Q: The target is UPF0235 protein AB198_00365, from the Patescibacteria group.

Target sequence: MRIVVKVKPSSKKEGVERLTQSTLDLGLSKEMDVYKVLVKEPPVDGKVNRAVVKALSEYFEVSPSLITLIKGETSKNKVFEILK

Starting binder: SRRLKRELRREERREEREFERLERRYERIAEENPGLDPENDPEADKIYEIYDIVSDVLDDLFDDPDFDEELFDYLINIMEYAIGKLERLVRRQ

A model of the two together, with the target as the first chain:
């Protein structure tokens, strides 16, 4: 499962927001979704990426070790792969 | 191998044309429907945000020397999804 994530660092709130509708079952792909992830950490790449993985782990209820950053190491627009 | 690299670059050019075709389709919708304004339609605003994010990632992908074709297909499908949603909003008018 792959997701596109826009990261908002240095946020007052933490959370994961789904930006696409829950109409992913339209036969296009059940993995085609865009999320916004708010983290309190400053935009220092190592800290932000770990915070995003933690937030996604809690949101999707999967181990952080199953969440891999594929693209956007230094970008606020990232692509993650989630193995379930 | 030099031949393999040339073939991969030709594939990337075809994929760039597909991305550009979707961009033109998106732009045409926006031109024909100026009333579909982010300030006046929160659903359209969210679709525009999704499109902008995905198109930014696609631009970065074409600059990557290790072009990921599977990621391209995934992102193009999201882009096509966003355009399709926008077209449905236009028909609701």
């Amino acid at each position: 499962m792959r997701i596109v994530v826009k990261v908002k660092p240095s946020s007052k709130k933490e959370g994961v927001e789904r930006l696409t509708q829950s109409t992913l079952d339209l036969g296009l792909s059940k993995e085609m979704d865009v999320y916004k992830v708010l983290v309190k950490e400053p935009p220092v790449d190592g800290k932000v990426n770990r915070a995003v993985v933690k937030a996604l782990s809690e949101y999707f209820e999967v181990s952080p070790s199953l969440i891999t950053l594929i693209k956007g190491e230094t970008s606020k627009n990232k692509v993650f792969e989630i193995l379930k | 191998s030099r031949r393999l690299k040339r073939e991969l670059r030709r594939e990337e050019r075809r994929e760039e044309r597909e991305f550009e075709r979707l961009e033109r389709r998106y732009e045409r919708i926006a031109e024909e429907n100026p009333g579909l304004d982010p300030e006046n339609d929160p659903e359209a605003d969210k679709i525009y945000e999704i499109y902008d994010i995905v198109s930014d990632v696609l631009d970065d992908l074409f600059d990557d020397p290790d072009f990921d074709e599977e990621l391209f297909d995934y992102l193009i499908n999201i882009m096509e999804y966003a355009i399709g949603k926008l077209e449905r909003l236009v028909r609701r008018q």

A: Every structure and outcome here is a computed prediction, not a measurement.

Q: Assume N77W is introduced into the starting binder, our first reference. Is binding predicted to drop?

A: No, it's predicted to stay level, so the reference stands. On binder helix 4, N77 rests against target M32, while tryptophan lies against target E31 instead. Binder K46 also loses its contact with target L19. The larger side chain seems only to trade one partner for another.

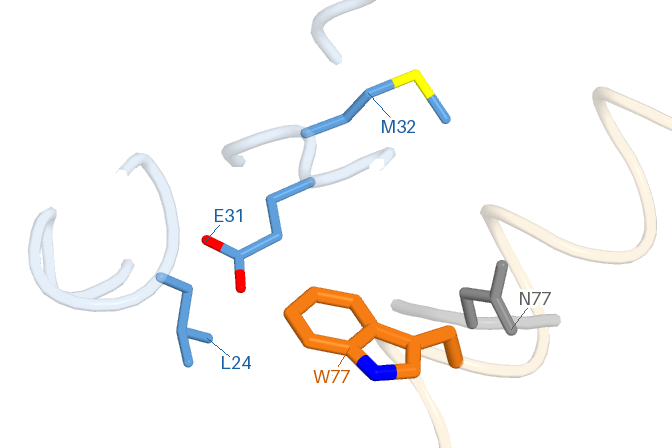
Binder edit N77W, with the old side chain gray, the new one orange, and target L24, E31 and M32 blue. Throughout, dashed lines are the polar contacts of just the one model drawn; the text follows the consensus of the predictions, so the two can differ.

Q: Would D56L strengthen the binder's grip?

A: No, it weakens the predicted grip and is dropped. D56, on binder helix 3, only grazes target N77, and the leucine variant cannot be placed reliably on the target. So faint a contact doesn't explain the loss.

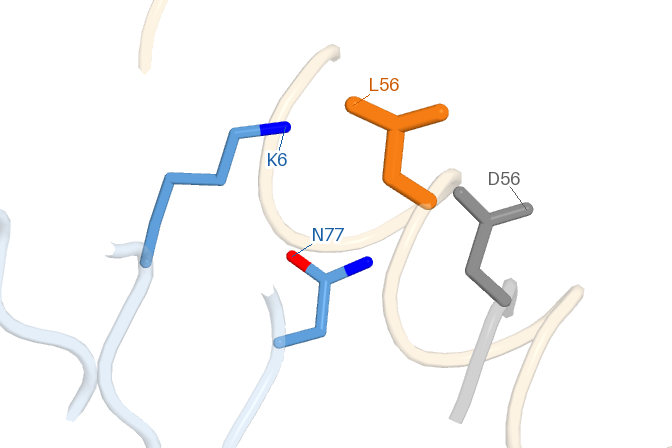
Binder edit D56L, with target K6 and N77.

Q: How would you describe the impact of I53Q on binding?

A: Negative, by the prediction, so I53 stays. From binder helix 3 it nestles against target K6 and V34, whereas the glutamine variant has no dependable placement. A polar amide probably suits valine and the hydrocarbon stretch of lysine less well.

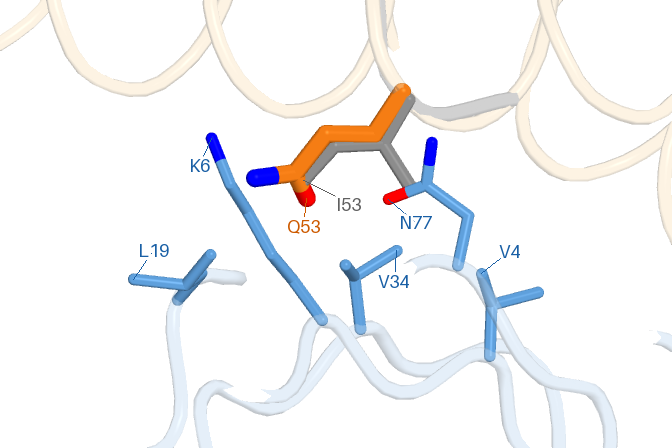
Binder edit I53Q laid onto the reference's pose, with target K6, V34 and N77.

Q: Quick question: does I53F make it bind better?

A: No, it's predicted to bind worse, and the reference is unchanged. How this variant sits is uncertain. Being hydrophobic is apparently not enough: the ring may be too bulky for the space isoleucine fills beside target K6 and V34.

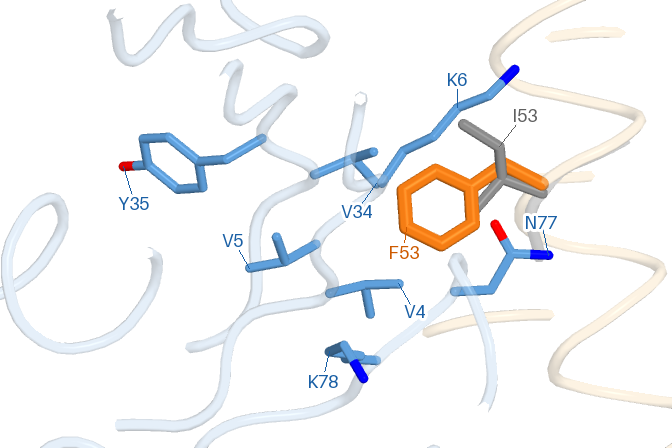
Binder edit I53F, with target V4, K6 and V34.

Q: Suppose the next step is I78M. Is binding expected to fall?

A: No, it's expected to hold level, and I78 stays. On binder helix 4, isoleucine touches target M32 and V34, while methionine keeps only M32. This position seems to tolerate another nonpolar side chain of similar size.

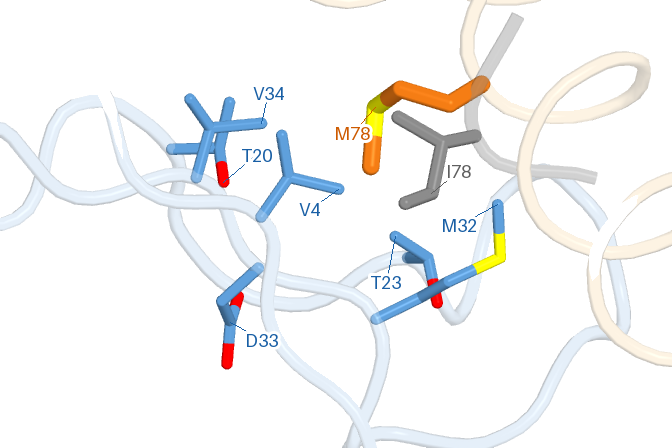
Binder edit I78M, with target M32 and V34.

Q: Would K85R tighten the grip?

A: No, predicted binding stays roughly where it was, and the edit is set aside. Neither lysine nor arginine makes a lasting target contact from this spot on binder helix 4, and both carry the same charge.

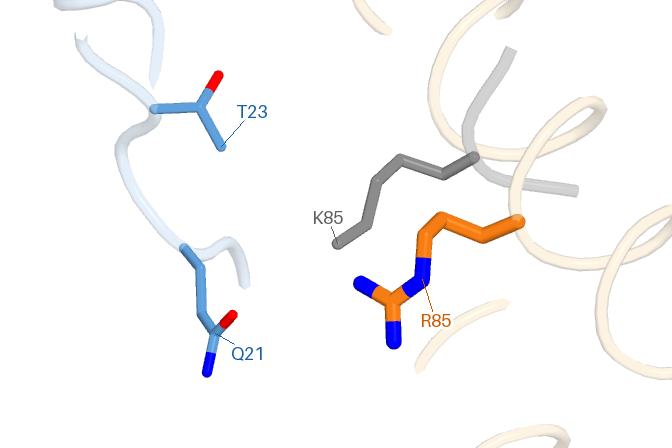
Binder edit K85R, with target Q21 and T23.

Q: What is the impact of I53F together with L86F?

A: Negative, as modelled, so neither is kept. In the reference, binder I53 meets target K6 and V34, while L86 on binder helix 4 has no consistent target partner. The variant's contacts are uncertain. I53F already hurts alone and could account for the loss, leaving the effect of L86F unknown.

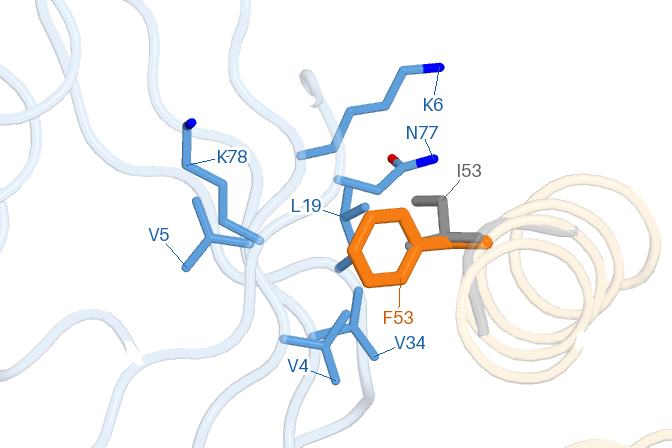
Binder edit I53F in the double variant, laid onto the reference's pose, with target K6 and V34.

Q: Does K46I make it bind the target better?

A: Yes, predicted binding goes up, and this becomes the reference. K46, on binder helix 3, forms a salt bridge with target E17 and leans on target L19; isoleucine merely brushes L19. Meanwhile, binder I50 exchanges target T20 for M32. An exposed salt bridge can be worth little, since water competes for both charges, and the more hydrophobic contact at I50 may help, but the contacts don't settle the cause.

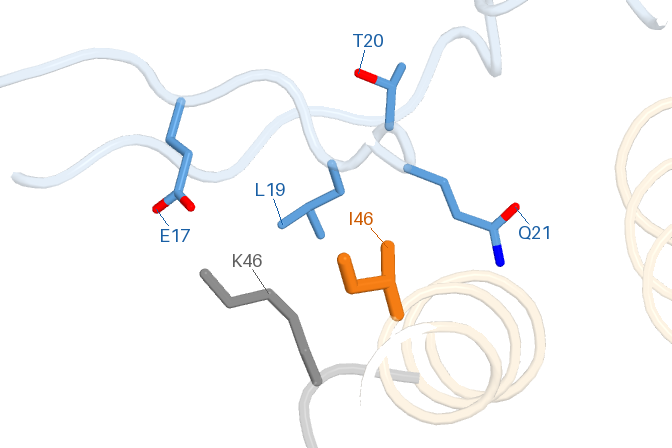
Binder edit K46I, with target E17, L19 and T20.

Q: Assume V57Q and L71F go in together. Is binding predicted to drop?

A: Yes, it's predicted to drop sharply, and both are discarded. V57 on binder helix 3 sits against target N77, and L71 on binder helix 4 against target K71 and V79. No trustworthy arrangement emerges for the variant. Added polarity at one site or bulk at the other could spoil the fit against these target strands, but the effects can't be separated.

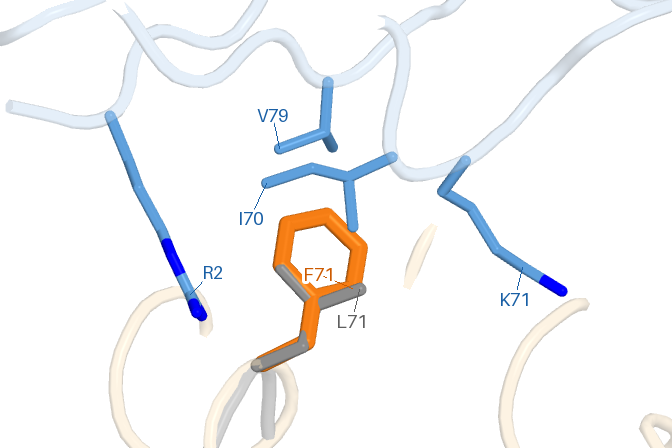
Binder edit L71F in the double variant, laid onto the reference's pose, with target R2, K71 and V79.

Q: Would V57I strengthen the hold on the target?

A: Yes, it greatly strengthens predicted binding and joins K46I in the reference. Isoleucine keeps the contact with target N77 and also reaches target V79, although binder I53 loses touch with target V34. One extra carbon plausibly fills a gap while preserving valine's branched, nonpolar character.

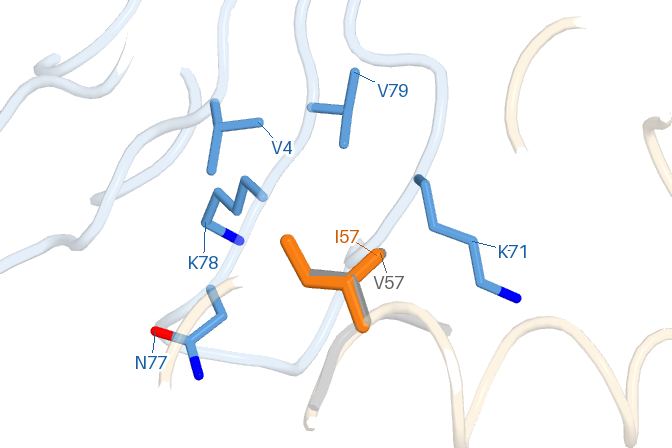
Binder edit V57I, with target N77 and V79.

Q: How does D56P affect binding?

A: Very negatively in the prediction, so D56 stays. In this reference it makes a hydrogen bond to target N77, which proline only skims, though binder I53 regains target V34. Proline cannot make that bond and tends to distort helices. As leucine also fares badly here, a polar side chain may matter.

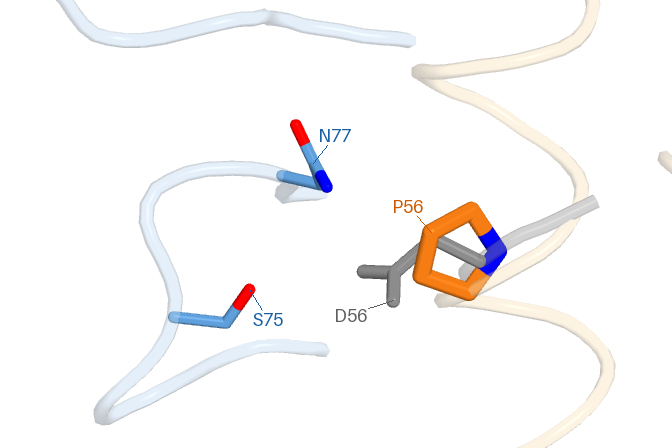
Binder edit D56P, with target S75 and N77.

Q: Does pairing I53F with Y74Q improve binding?

A: No, it's predicted to bind far worse, and neither carries forward. Binder I53 now touches target K6 and N77. Y74, on binder helix 4, lies along target R2 and hydrogen bonds to its backbone. The variant has no clear docking position. Losing the ring at 74 may compound the trouble with I53F, but Y74Q isn't seen alone.

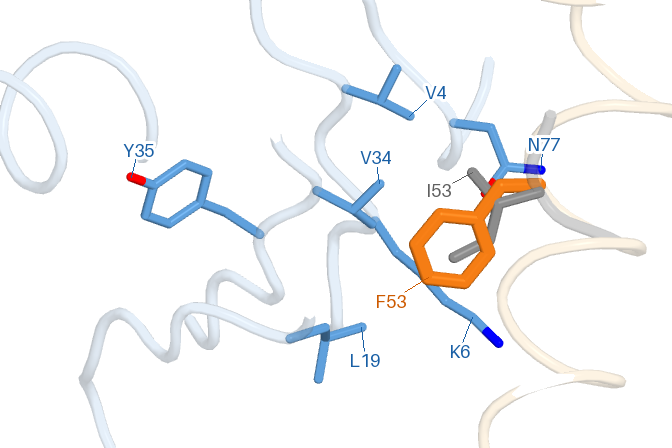
Binder edit I53F from the pairing with Y74Q, with target K6, V34 and N77.

Q: Say this step introduces L61V. Is binding expected to drop?

A: No, it's expected to stay level, and the reference keeps L61. This residue on binder helix 3 rests on target K71, which the shorter valine hardly reaches. That contact appears to contribute little.

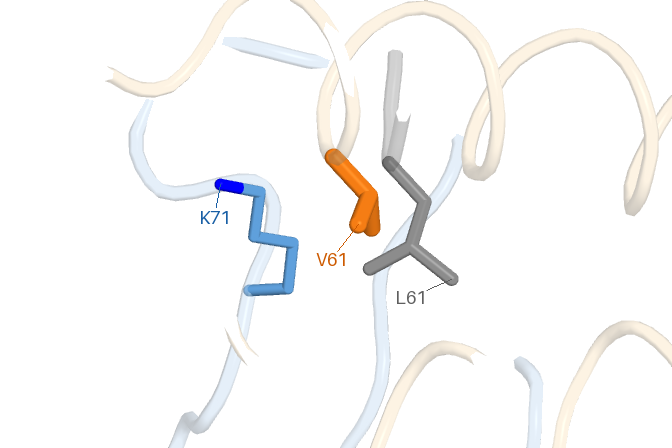
Binder edit L61V, with target K71.

Q: Would I50L give a stronger grip?

A: No, the modelled grip weakens, so I50 remains. From binder helix 3, isoleucine touches target L19, M32 and V34; leucine loses M32. The two are the same size, so the position of the branch probably matters in this hydrophobic patch.

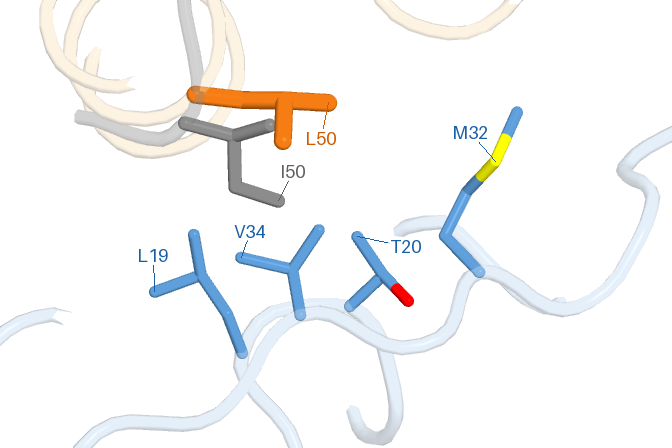
Binder edit I50L, with target L19, M32 and V34.

Q: How would you describe the impact of I53F plus I78S?

A: Strongly negative, as computed, and both are left out. In the reference, binder I53 meets target K6 and N77, and binder I78 covers target M32. The variant's placement is unresolved. Small, polar serine would cover methionine poorly, though its share of the loss can't be separated from that of I53F.

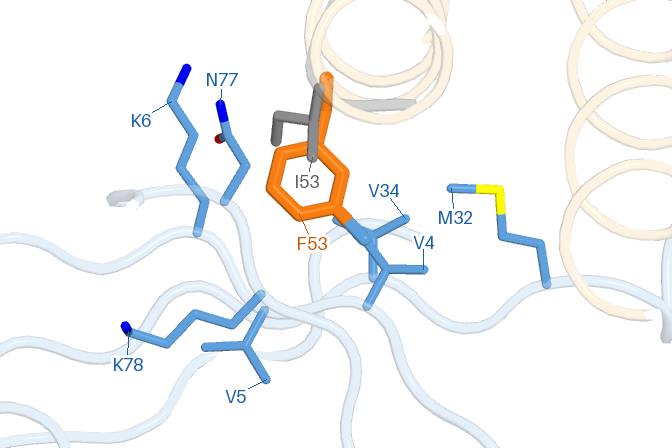
Binder edit I53F from the pairing with I78S, with target K6, M32 and N77.

Q: Quick question: do Y74F and K85V together make it bind better?

A: Yes, predicted binding rises, and both enter the reference. On binder helix 4, F74 gives up tyrosine's hydrogen bond to the backbone of target R2, but stays against that residue and adds target I3 and V4. Binder K85 scarcely touches target M32, whereas V85 settles against target L28. Binder I46 also gains firmer contact with target L19. Broader nonpolar packing is a plausible reason, but neither edit can be credited alone.

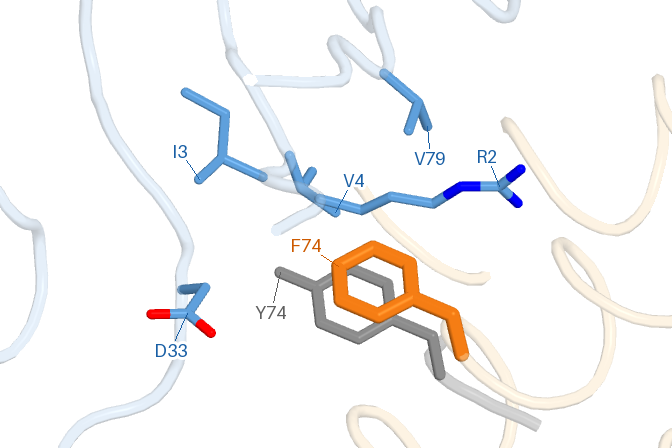
Binder edit Y74F, with target R2, I3 and V4.

Q: Which design is best overall?

A: The one carrying K46I, V57I, Y74F and K85V. It is predicted to bind far better than the start, with a confidently modelled interface.

Final binder: SRRLKRELRREERREEREFERLERRYERIAEENPGLDPENDPEADIIYEIYDIVSDILDDLFDDPDFDEELFDFLINIMEYAIGVLERLVRRQ

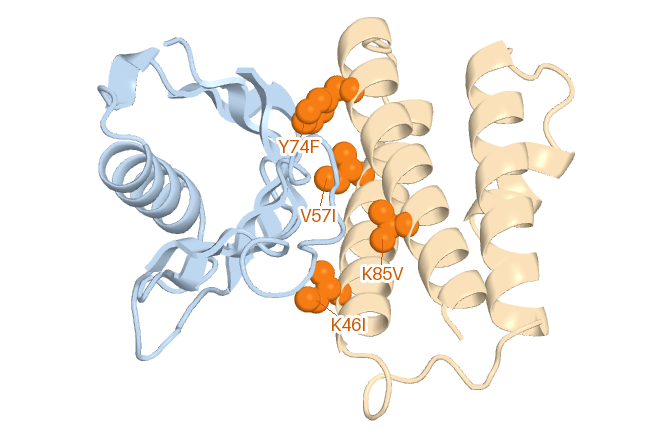
The whole final complex, with the target pale blue, the binder pale orange, and the side chains changed by K46I, V57I, Y74F and K85V as orange spheres.

Q: What does this target want from a binder?

A: The predictions favor a closely fitted, mostly nonpolar face on binder helices 3 and 4. On helix 3 they favor isoleucine: at 46 against target L19 and T23, at 50 against target L19, M32 and V34, at 53 against target K6 and N77, and at 57, the site of the largest gain, against target N77 and V79.

On binder helix 4 they favor F74 against the target strand from R2 to V4, together with V85 against target L28. Binder L71, I78, Y81 and L89 extend this face across target V79, V34, M32, L28 and L26.

Polar contacts border it. Binder D56 hydrogen bonds to target N77, and binder E49, D64 and E70 form salt bridges with target K36, K71 and R2 respectively, though no step probes those bridges.

The predictions disfavor glutamine or phenylalanine at binder position 53, leucine at 50, and leucine or proline at 56. Polar replacements at 57, 74 and 78, and phenylalanine at 71 or 86, appear only in losing pairs, so the case against each is less certain.